# Designing a minibinder against a putative gamma-glutamylcyclotransferase

The target is a putative gamma-glutamylcyclotransferase from an Acidobacteriota bacterium, or possibly one domain of it.

Target sequence: MHVFTYGTLMEPAVMEVVTGRRFVSRPAVLRGYARFRIRGAVYPGIIATPGAVTEGAVYRDVDAVSAARLDTFEGETYDRVGLGIEVDAGSSASPPVRAEVYVITPSQRSRLSSDAWDPEQFRRQHLGAYLQRCAG

Starting binder: QSNYTKEEQAVILFELFLIQAVRYLKALKKNKASLEKYKRRMLRILKSMPKDTVPFKIAKKIYKKLFGQ

This is the structural model for those sequences.
């Protein structure tokens, strides 16, 4: 399967700690979804939002063991759904690619804040501690 | 870790299947909104397991016992 990531899994070190493998990623865009901070967490959620755009990364050819490890890691907070994404939007216009995306489950949506989640802030301020928590 | 034998895959996938099963059982008592999610995850794992292995045969029996197939 292909997996579109928009949060902590965009970091190759996080993806490797969770799956036990390194994957090559490419820039990708998910249209019609907005990314927000989850209250009390360093990780985000996305929700269907007409006109919104979420930038992220796609990992190709994620194997069954890695997929099961990702599902286990994402736990109760997210559902995995198949969505259309635009890979490497800097190229010519391409048709959408189907990828699996972790979207906040309806029962957990009240945990979303109105604050946008910033991937650069996560990398600078939280990534080191987050990697230790994921590894251990 | 980049390559698993068939038997290593089956054992790893079985451990992950059991985690989903435990979470399913907890959801029965706490958060029934999550029941279908954990059932789907168990089925995804079961479908991806090497079929001619002991871990697969056990996982299939557990799934049948929980859901009646």
């Amino acid at each position: 399967m292909h997996v579109f990531t928009y949060g902590t899994l965009m970091e190759p070190a996080v993806m490797e700690v969770v799956t036990g493998r390194r994957f090559v990623s490419r820039p990708a865009v998910l249209r019609g979804y907005a990314r927000f901070r989850i209250r009390g967490a360093v990780y985000p959620g996305i929700i269907a939002t007409p006109g919104a755009v979420t930038e992220g990364a796609v990992y190709r050819d994620v194997d069954a063991v890695s997929a099961a490890r990702l599902d286990t890691f994402e736990g109760e907070t997210y559902d995995r759904v198949g969505l259309g994404i635009e890979v490497d939007a800097g190229s010519s216009a391409s048709p959408p690619v189907r990828a699996e995306v972790y979207v906040i489950t309806p029962s957990q949506r009240s945990r979303l804040s109105s604050d946008a989640w910033d991937p650069e802030q996560f990398r600078r301020q939280h990534l080191g501690a987050y990697l230790q928590r994921c590894a251990g | 870790q980049s390559n698993y034998t068939k038997e290593e895959q089956a054992v790893i996938l079985f451990e992950l299947f059991l985690i989903q099963a435990v979470r399913y059982l907890k959801a029965l008592k706490k958060n029934k909104a999550s029941l279908e999610k954990y059932k789907r995850r168990m089925l995804r794992i079961l479908k991806s397991m090497p079929k001619d292995t002991v871990p697969f045969k056990i996982a299939k029996k557990i799934y049948k016992k929980l859901f009646g197939q």

All structures and binding outcomes here are computed, not measured.

## 1. What do L16S, N31I and I45T do together?

In the starting binder, L16 rests against target A68, R69 and T72, N31 hydrogen-bonds to target E76, and I45 touches target A68. The variant comes out far behind in the prediction, with no reliable bound structure. Smaller, polar residues at binder 16 and 45 may weaken the packing around target A68, though N31I could matter too.

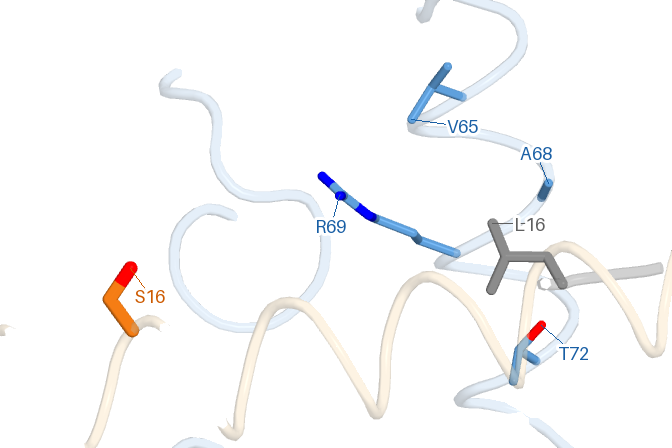
L16S, overlaid on the earlier design's pose near target A68, R69 and T72, with the old side chain gray, the new one orange and target residues blue. Dashes in these pictures mark polar contacts in a single prediction; the text follows the consensus of the predictions, so the two can differ.

## 2. How does the binder respond to L13Y, S34G and I45V?

Binder L13 contacts target V65, S34 hydrogen-bonds to target E76, and I45 meets target A68. The result is a large predicted loss, and the binder's placement becomes uncertain. Glycine gives up a hydroxyl and can loosen a helix, tyrosine needs more room, and valine has less reach; any could contribute.

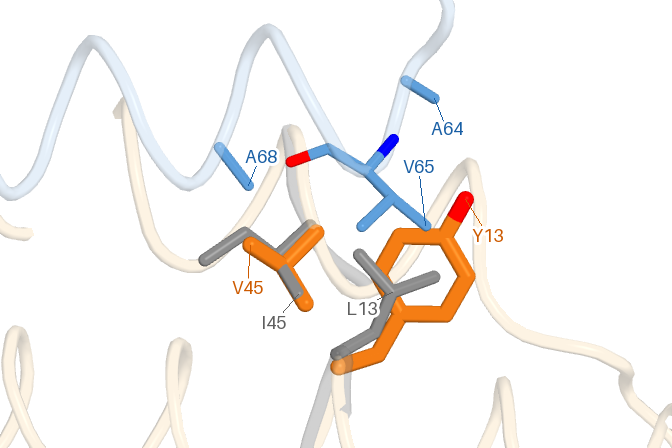
L13Y and I45V beside target A64, V65 and A68.

## 3. What about L13M, N31I and Y38S?

Binder L13 lies against target V65, N31 bonds to target E76, and Y38 grazes target G75 and E76. This combination badly underperforms in silico and yields no dependable complex. N31I and Y38S both alter the surface facing target E76, which may be sensitive to such changes.

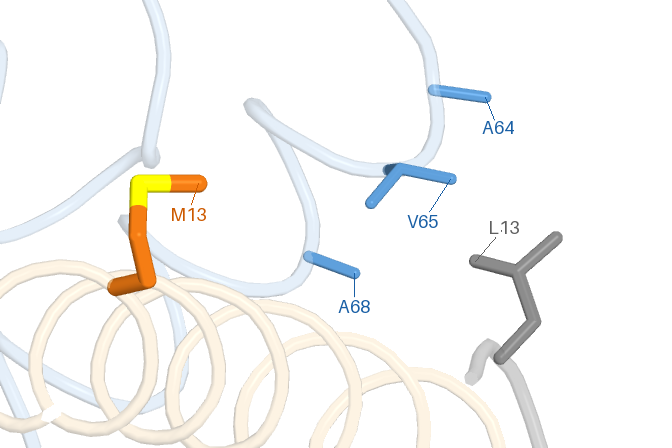
L13M, overlaid on the earlier design's pose, near target A64, V65 and A68.

## 4. What does K65E do?

Binder K65, in the third helix, has no lasting contact with the target. Reversing its charge brings a predicted loss. The glutamate also stays off the interface, while binder K37 trades its salt bridge with target D79 for packing there and a hydrogen bond to the target's G75 backbone. The effect seems indirect, and the contacts offer no clear cause.

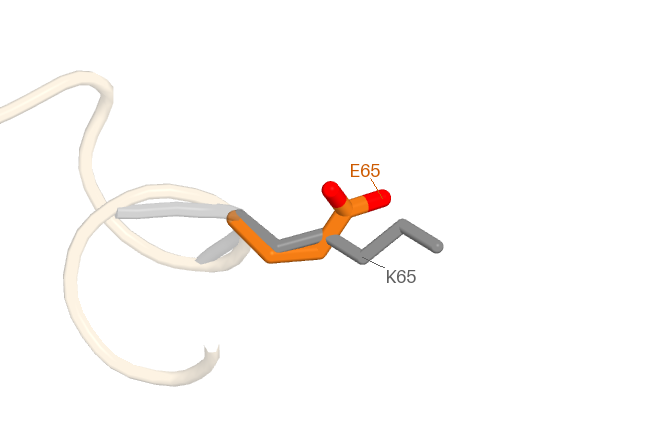
K65E, with no target residue near enough to draw.

## 5. How do Q1H, Q9T and R44K fare?

Binder Q1 and Q9 brush target R21 and V65, respectively. Binder R44 forms a salt bridge with target D71 and leans on the similarly charged R80. The variant comes out behind in the prediction.

Binder H1 has no steady contact, and T9 still only brushes target V65. Binder K44 loses the salt bridge and packing but remains near target R80. Keeping the repulsion without the compensating contacts is a plausible cause.

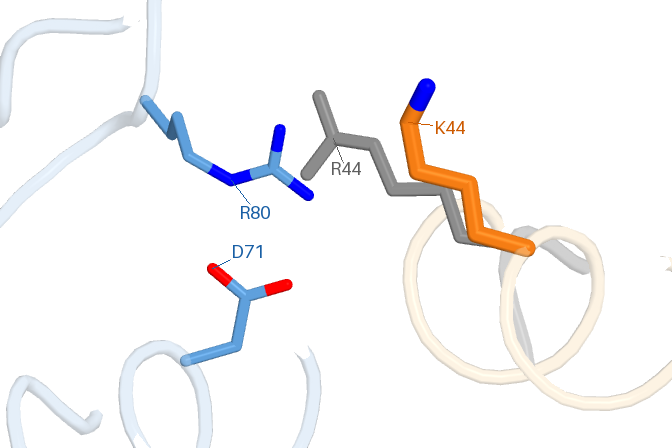
R44K beside target D71 and R80.

## 6. What happens with K37M?

Binder K37, in the second helix, hydrogen-bonds to the backbone of target E76 and Y78 and forms a salt bridge with D79. Methionine outperforms it in silico, and this design becomes the running best.

Binder M37 packs against target E76 and D79, while binder R44 loses its salt bridge to target D71. Even acidic residues offer carbon atoms to pack against, and methionine may cover them without the cost of stripping water from a charged amine.

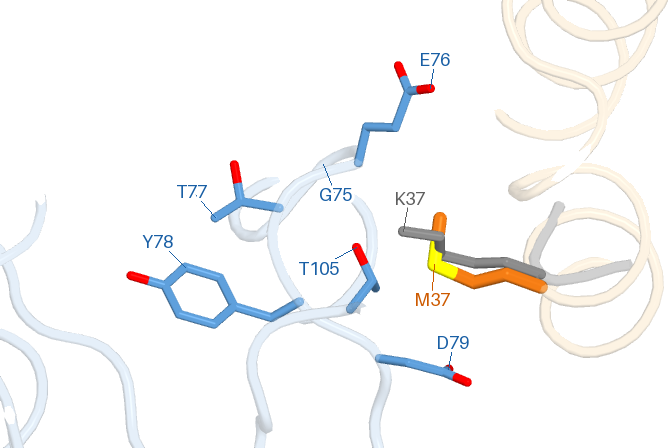
K37M among target G75, E76, Y78 and D79.

## 7. What follows from K29V, R44Y and Q69E?

Binder K29 and Q69 make no steady target contact. Binder R44 now hydrogen-bonds to the backbone of target R80 and rests against that residue, positive charge beside positive charge. The substitutions give a predicted gain, and all are carried forward in the running best.

Binder V29 and E69 remain off the interface, while Y44 packs against target M1, A64 and A67. Exchanging charge repulsion for nonpolar contact is the likeliest explanation, although R44Y is not tested alone.

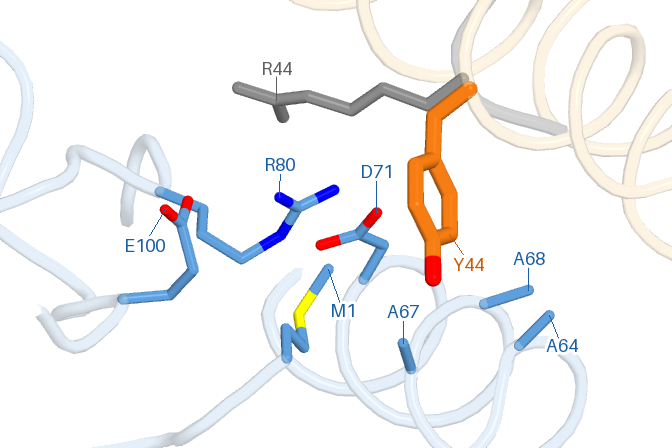
R44Y with target M1, A64, A67, D71 and R80.

## 8. What do L13F, Q20Y and R23N change?

Binder L13 touches target V65, while Q20 hydrogen-bonds to target T72 and R23 to that residue's backbone. The variant falls far behind the running best in the prediction.

Binder F13 reaches target A64 as well as V65. Binder Y20 hydrogen-bonds to target T72 and the A68 and T72 backbone, and packs against D71 and T72. However, binder N23 loses contact, and packing disappears between binder I12, N31 and Y44 and target V65, E76 and M1, respectively. The bulky rings may gain local contacts by disturbing the wider fit.

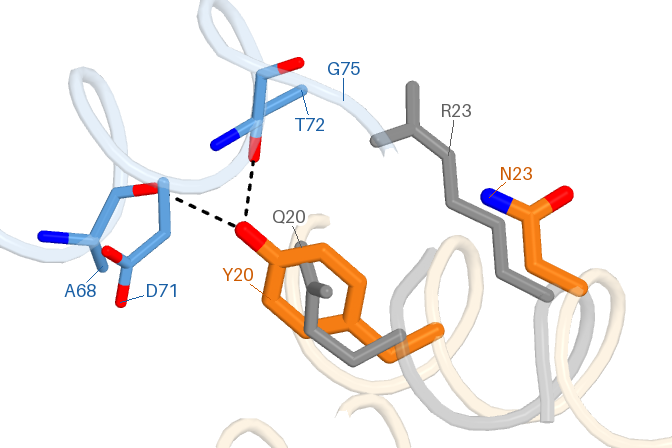
Q20Y and R23N near target A68, D71, T72 and G75.

## 9. What is the effect of R40Q?

Binder R40 forms a salt bridge with target D79. Glutamine here gives a predicted loss. Shorter and uncharged, it makes no steady target contact, which suggests that the charge pair is useful.

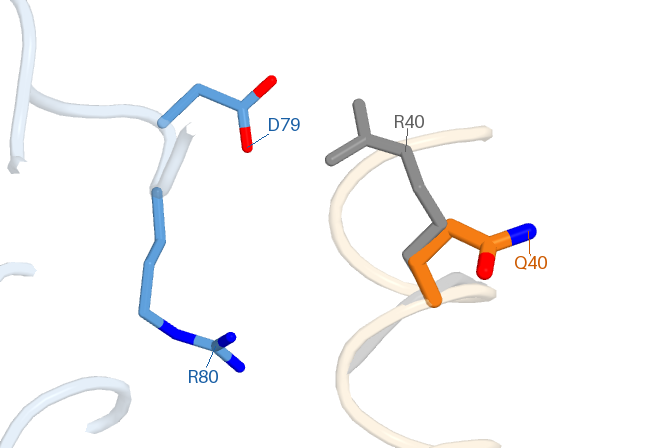
R40Q beside target D79 and R80.

## 10. And R40Q with Q1K and L16I?

Binder R40 pairs with target D79, Q1 skims target R21, and L16 lies against target A68 and R69. Together the substitutions underperform in silico.

The salt bridge goes, binder K1 still skims target R21, and I16 retains only target A68. Binder I19 and N31 also stop packing against target T72 and E76, respectively. Since R40Q alone produces a loss, the other substitutions' share is unclear.

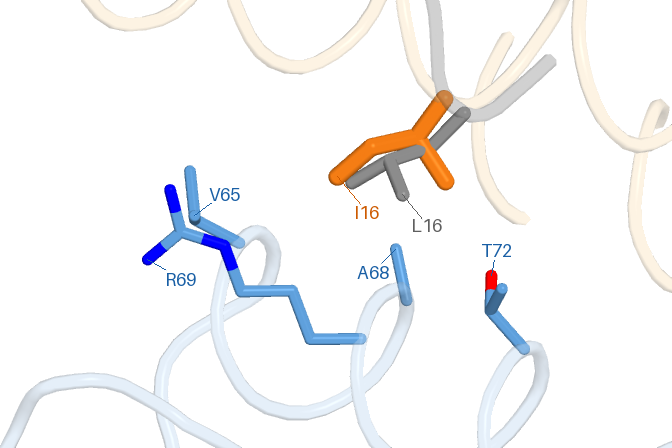
L16I near target V65, A68, R69 and T72.

## 11. Where does M37A lead?

Binder M37 covers target E76 and D79. Alanine comes out behind in the prediction. It scarcely reaches target D79, binder N31 and S34 lose their packing on target E76, and binder R41 loses its bond to the target's D71 backbone. Methionine's advantage therefore seems to involve filling space, beyond simply removing lysine's charge.

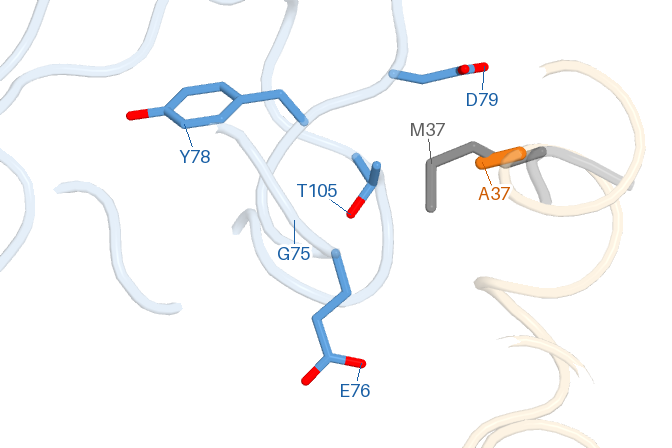
M37A near target G75, E76, Y78 and D79.

## 12. How do S2T, Q20F and R41V play out?

Binder S2 touches target R21, and Q20 bonds to target T72. Binder R41 packs against target D71 and hydrogen-bonds to the backbone of D71, G75 and Y78. The predicted loss is large, with no trustworthy bound arrangement. Neither phenylalanine nor valine has a side chain that can replace those hydrogen bonds, a likely cause.

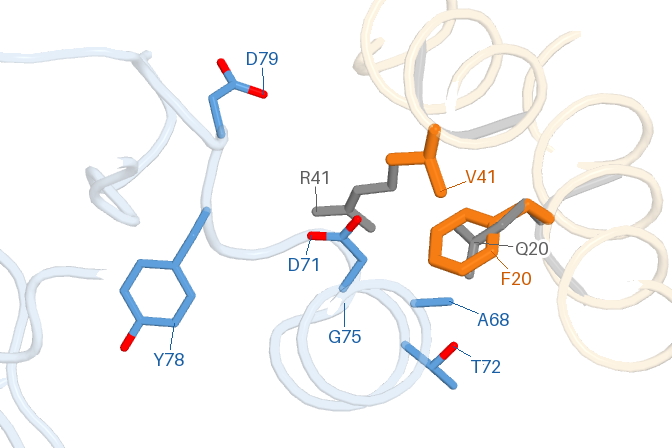
R41V and Q20F near target D71, T72, G75 and Y78.

## 13. What does L16Q do at the interface?

Binder L16 packs against target A68 and R69. With glutamine, the prediction is about level, and the running best stays. Binder Q16 keeps both contacts and adds a hydrogen bond to target T72, while binder L13 reaches target A64. Side-chain reach may matter more here than a strictly nonpolar character.

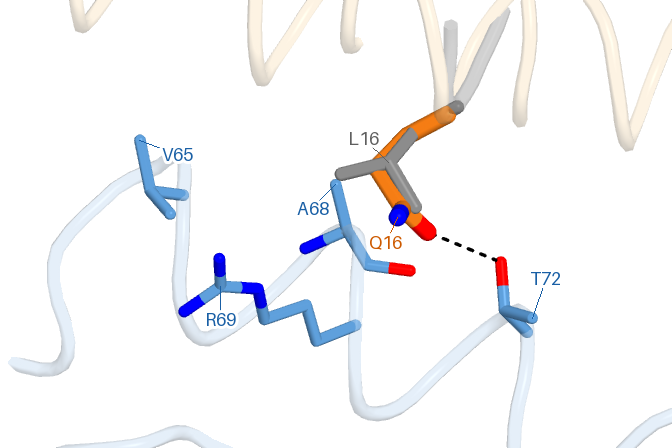
L16Q among target V65, A68, R69 and T72.

## 14. What about L13M alone?

Binder L13 sits against target V65. Methionine performs about equally in silico and is not kept. It spreads across target A64, V65 and A68, while binder Q9 gains packing on target V65 and binder I12 loses it. This tolerance suggests that N31I, Y38S or both drive the loss in step 3, though the surrounding design differs.

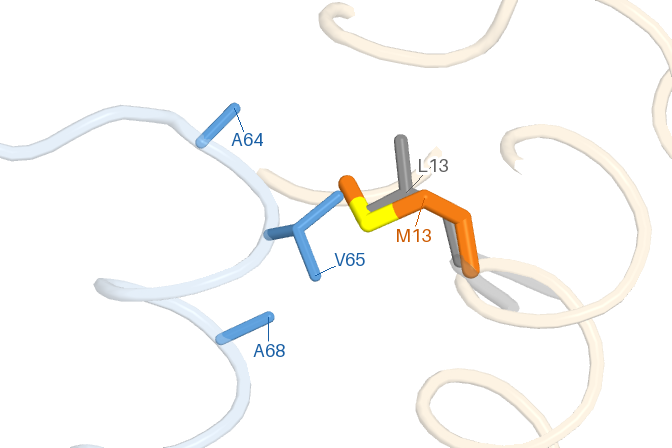
L13M against target A64, V65 and A68.

## 15. How does Q9E compare?

Binder Q9 only grazes target V65. The prediction is essentially unchanged, so the running best stands. Glutamate grazes the same residue, and binder L13 picks up target A64. This position is probably too peripheral for the charge to matter much.

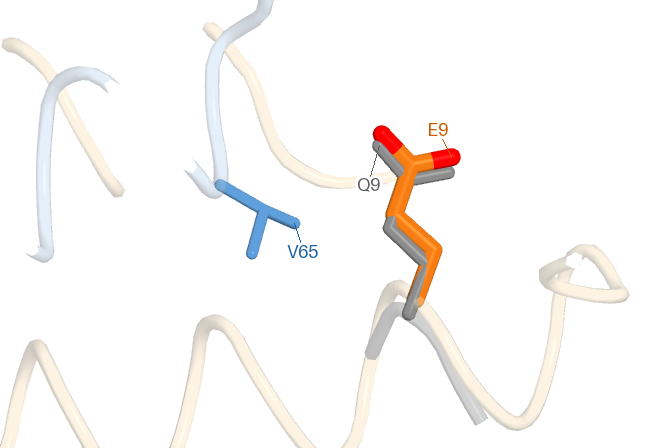
Q9E near target V65.

## 16. What comes of Q20V, Y38I and Y44W?

Binder Q20 hydrogen-bonds to target T72, Y38 now does so to target E76, and Y44 covers target M1, A64 and A67. The combination brings a predicted loss.

Binder V20 hardly reaches target T72, I38 merely packs against target E76, and W44 exchanges target M1 for A68. Target T72 gains packing from binder L16 but loses it from I19; target E76 gains a salt bridge from binder K32 but loses packing from N31. The missing hydrogen bonds may outweigh the additions, so tryptophan cannot be blamed alone.

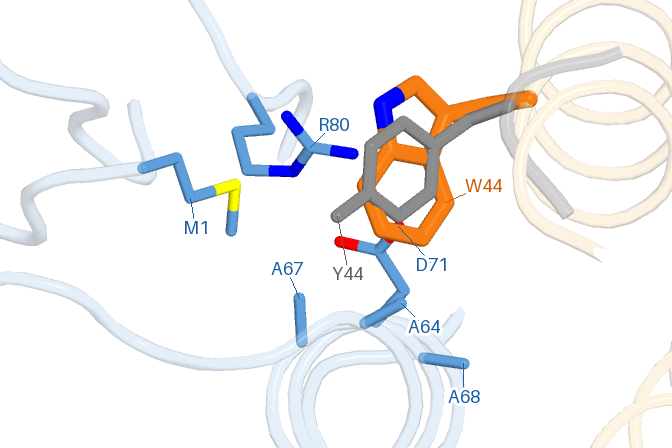
Y44W with target M1, A64, A67 and A68.

## 17. What do S2M, R23A and R41L produce?

Binder S2 contacts target R21, R23 bonds to the target's T72 backbone, and R41 to the backbone of target D71, G75 and Y78. The variant underperforms by a wide margin in silico, and no convincing complex emerges. As in steps 8 and 12, an arginine that grips target backbone is removed, which points to these arginines without isolating either.

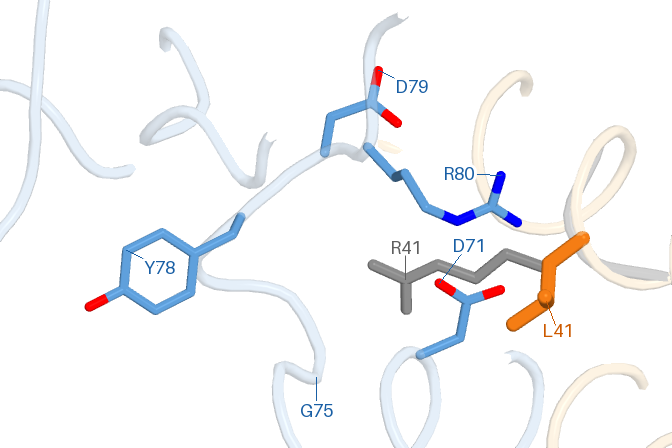
R41L, overlaid on the earlier design's pose, near target D71, G75, Y78 and D79.

## Which design is best, and what does this target want?

The best design comes from step 7 and carries K29V, K37M, R44Y and Q69E. It comes out far ahead of the start in the prediction, with a confidently modelled interface.

Final binder: QSNYTKEEQAVILFELFLIQAVRYLKALVKNKASLEMYKRRMLYILKSMPKDTVPFKIAKKIYKKLFGE

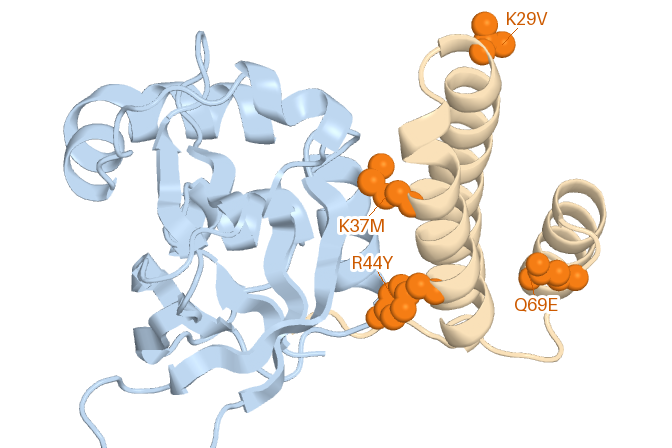
The final complex, with the target pale blue, the binder pale orange and side chains that differ from the start as orange spheres.

Along the target helix from A64 to T72, the predictions favor nonpolar packing by binder I12, L13, L16, I19 and I45, with methionine tolerated at 13 and glutamine at 16. They also favor tyrosine at binder 44, against target M1, A64 and A67, over a positive charge beside target R80.

Near target E76 and D79, they favor a long, uncharged methionine at binder 37 and an arginine at 40 to pair with D79; single substitutions support both. Evidence from combined substitutions favors keeping the hydrogen bonds: binder Q20 and R23 to target T72, binder N31, S34 and Y38 to target E76, and binder R41 to the target backbone at D71, G75 and Y78.

The predictions argue against shrinking binder 37, neutralizing 40, making 65 acidic, replacing the hydrogen-bonding residues with nonpolar ones, or adding bulky rings at 13 and 20, though the last two cautions rest on grouped changes.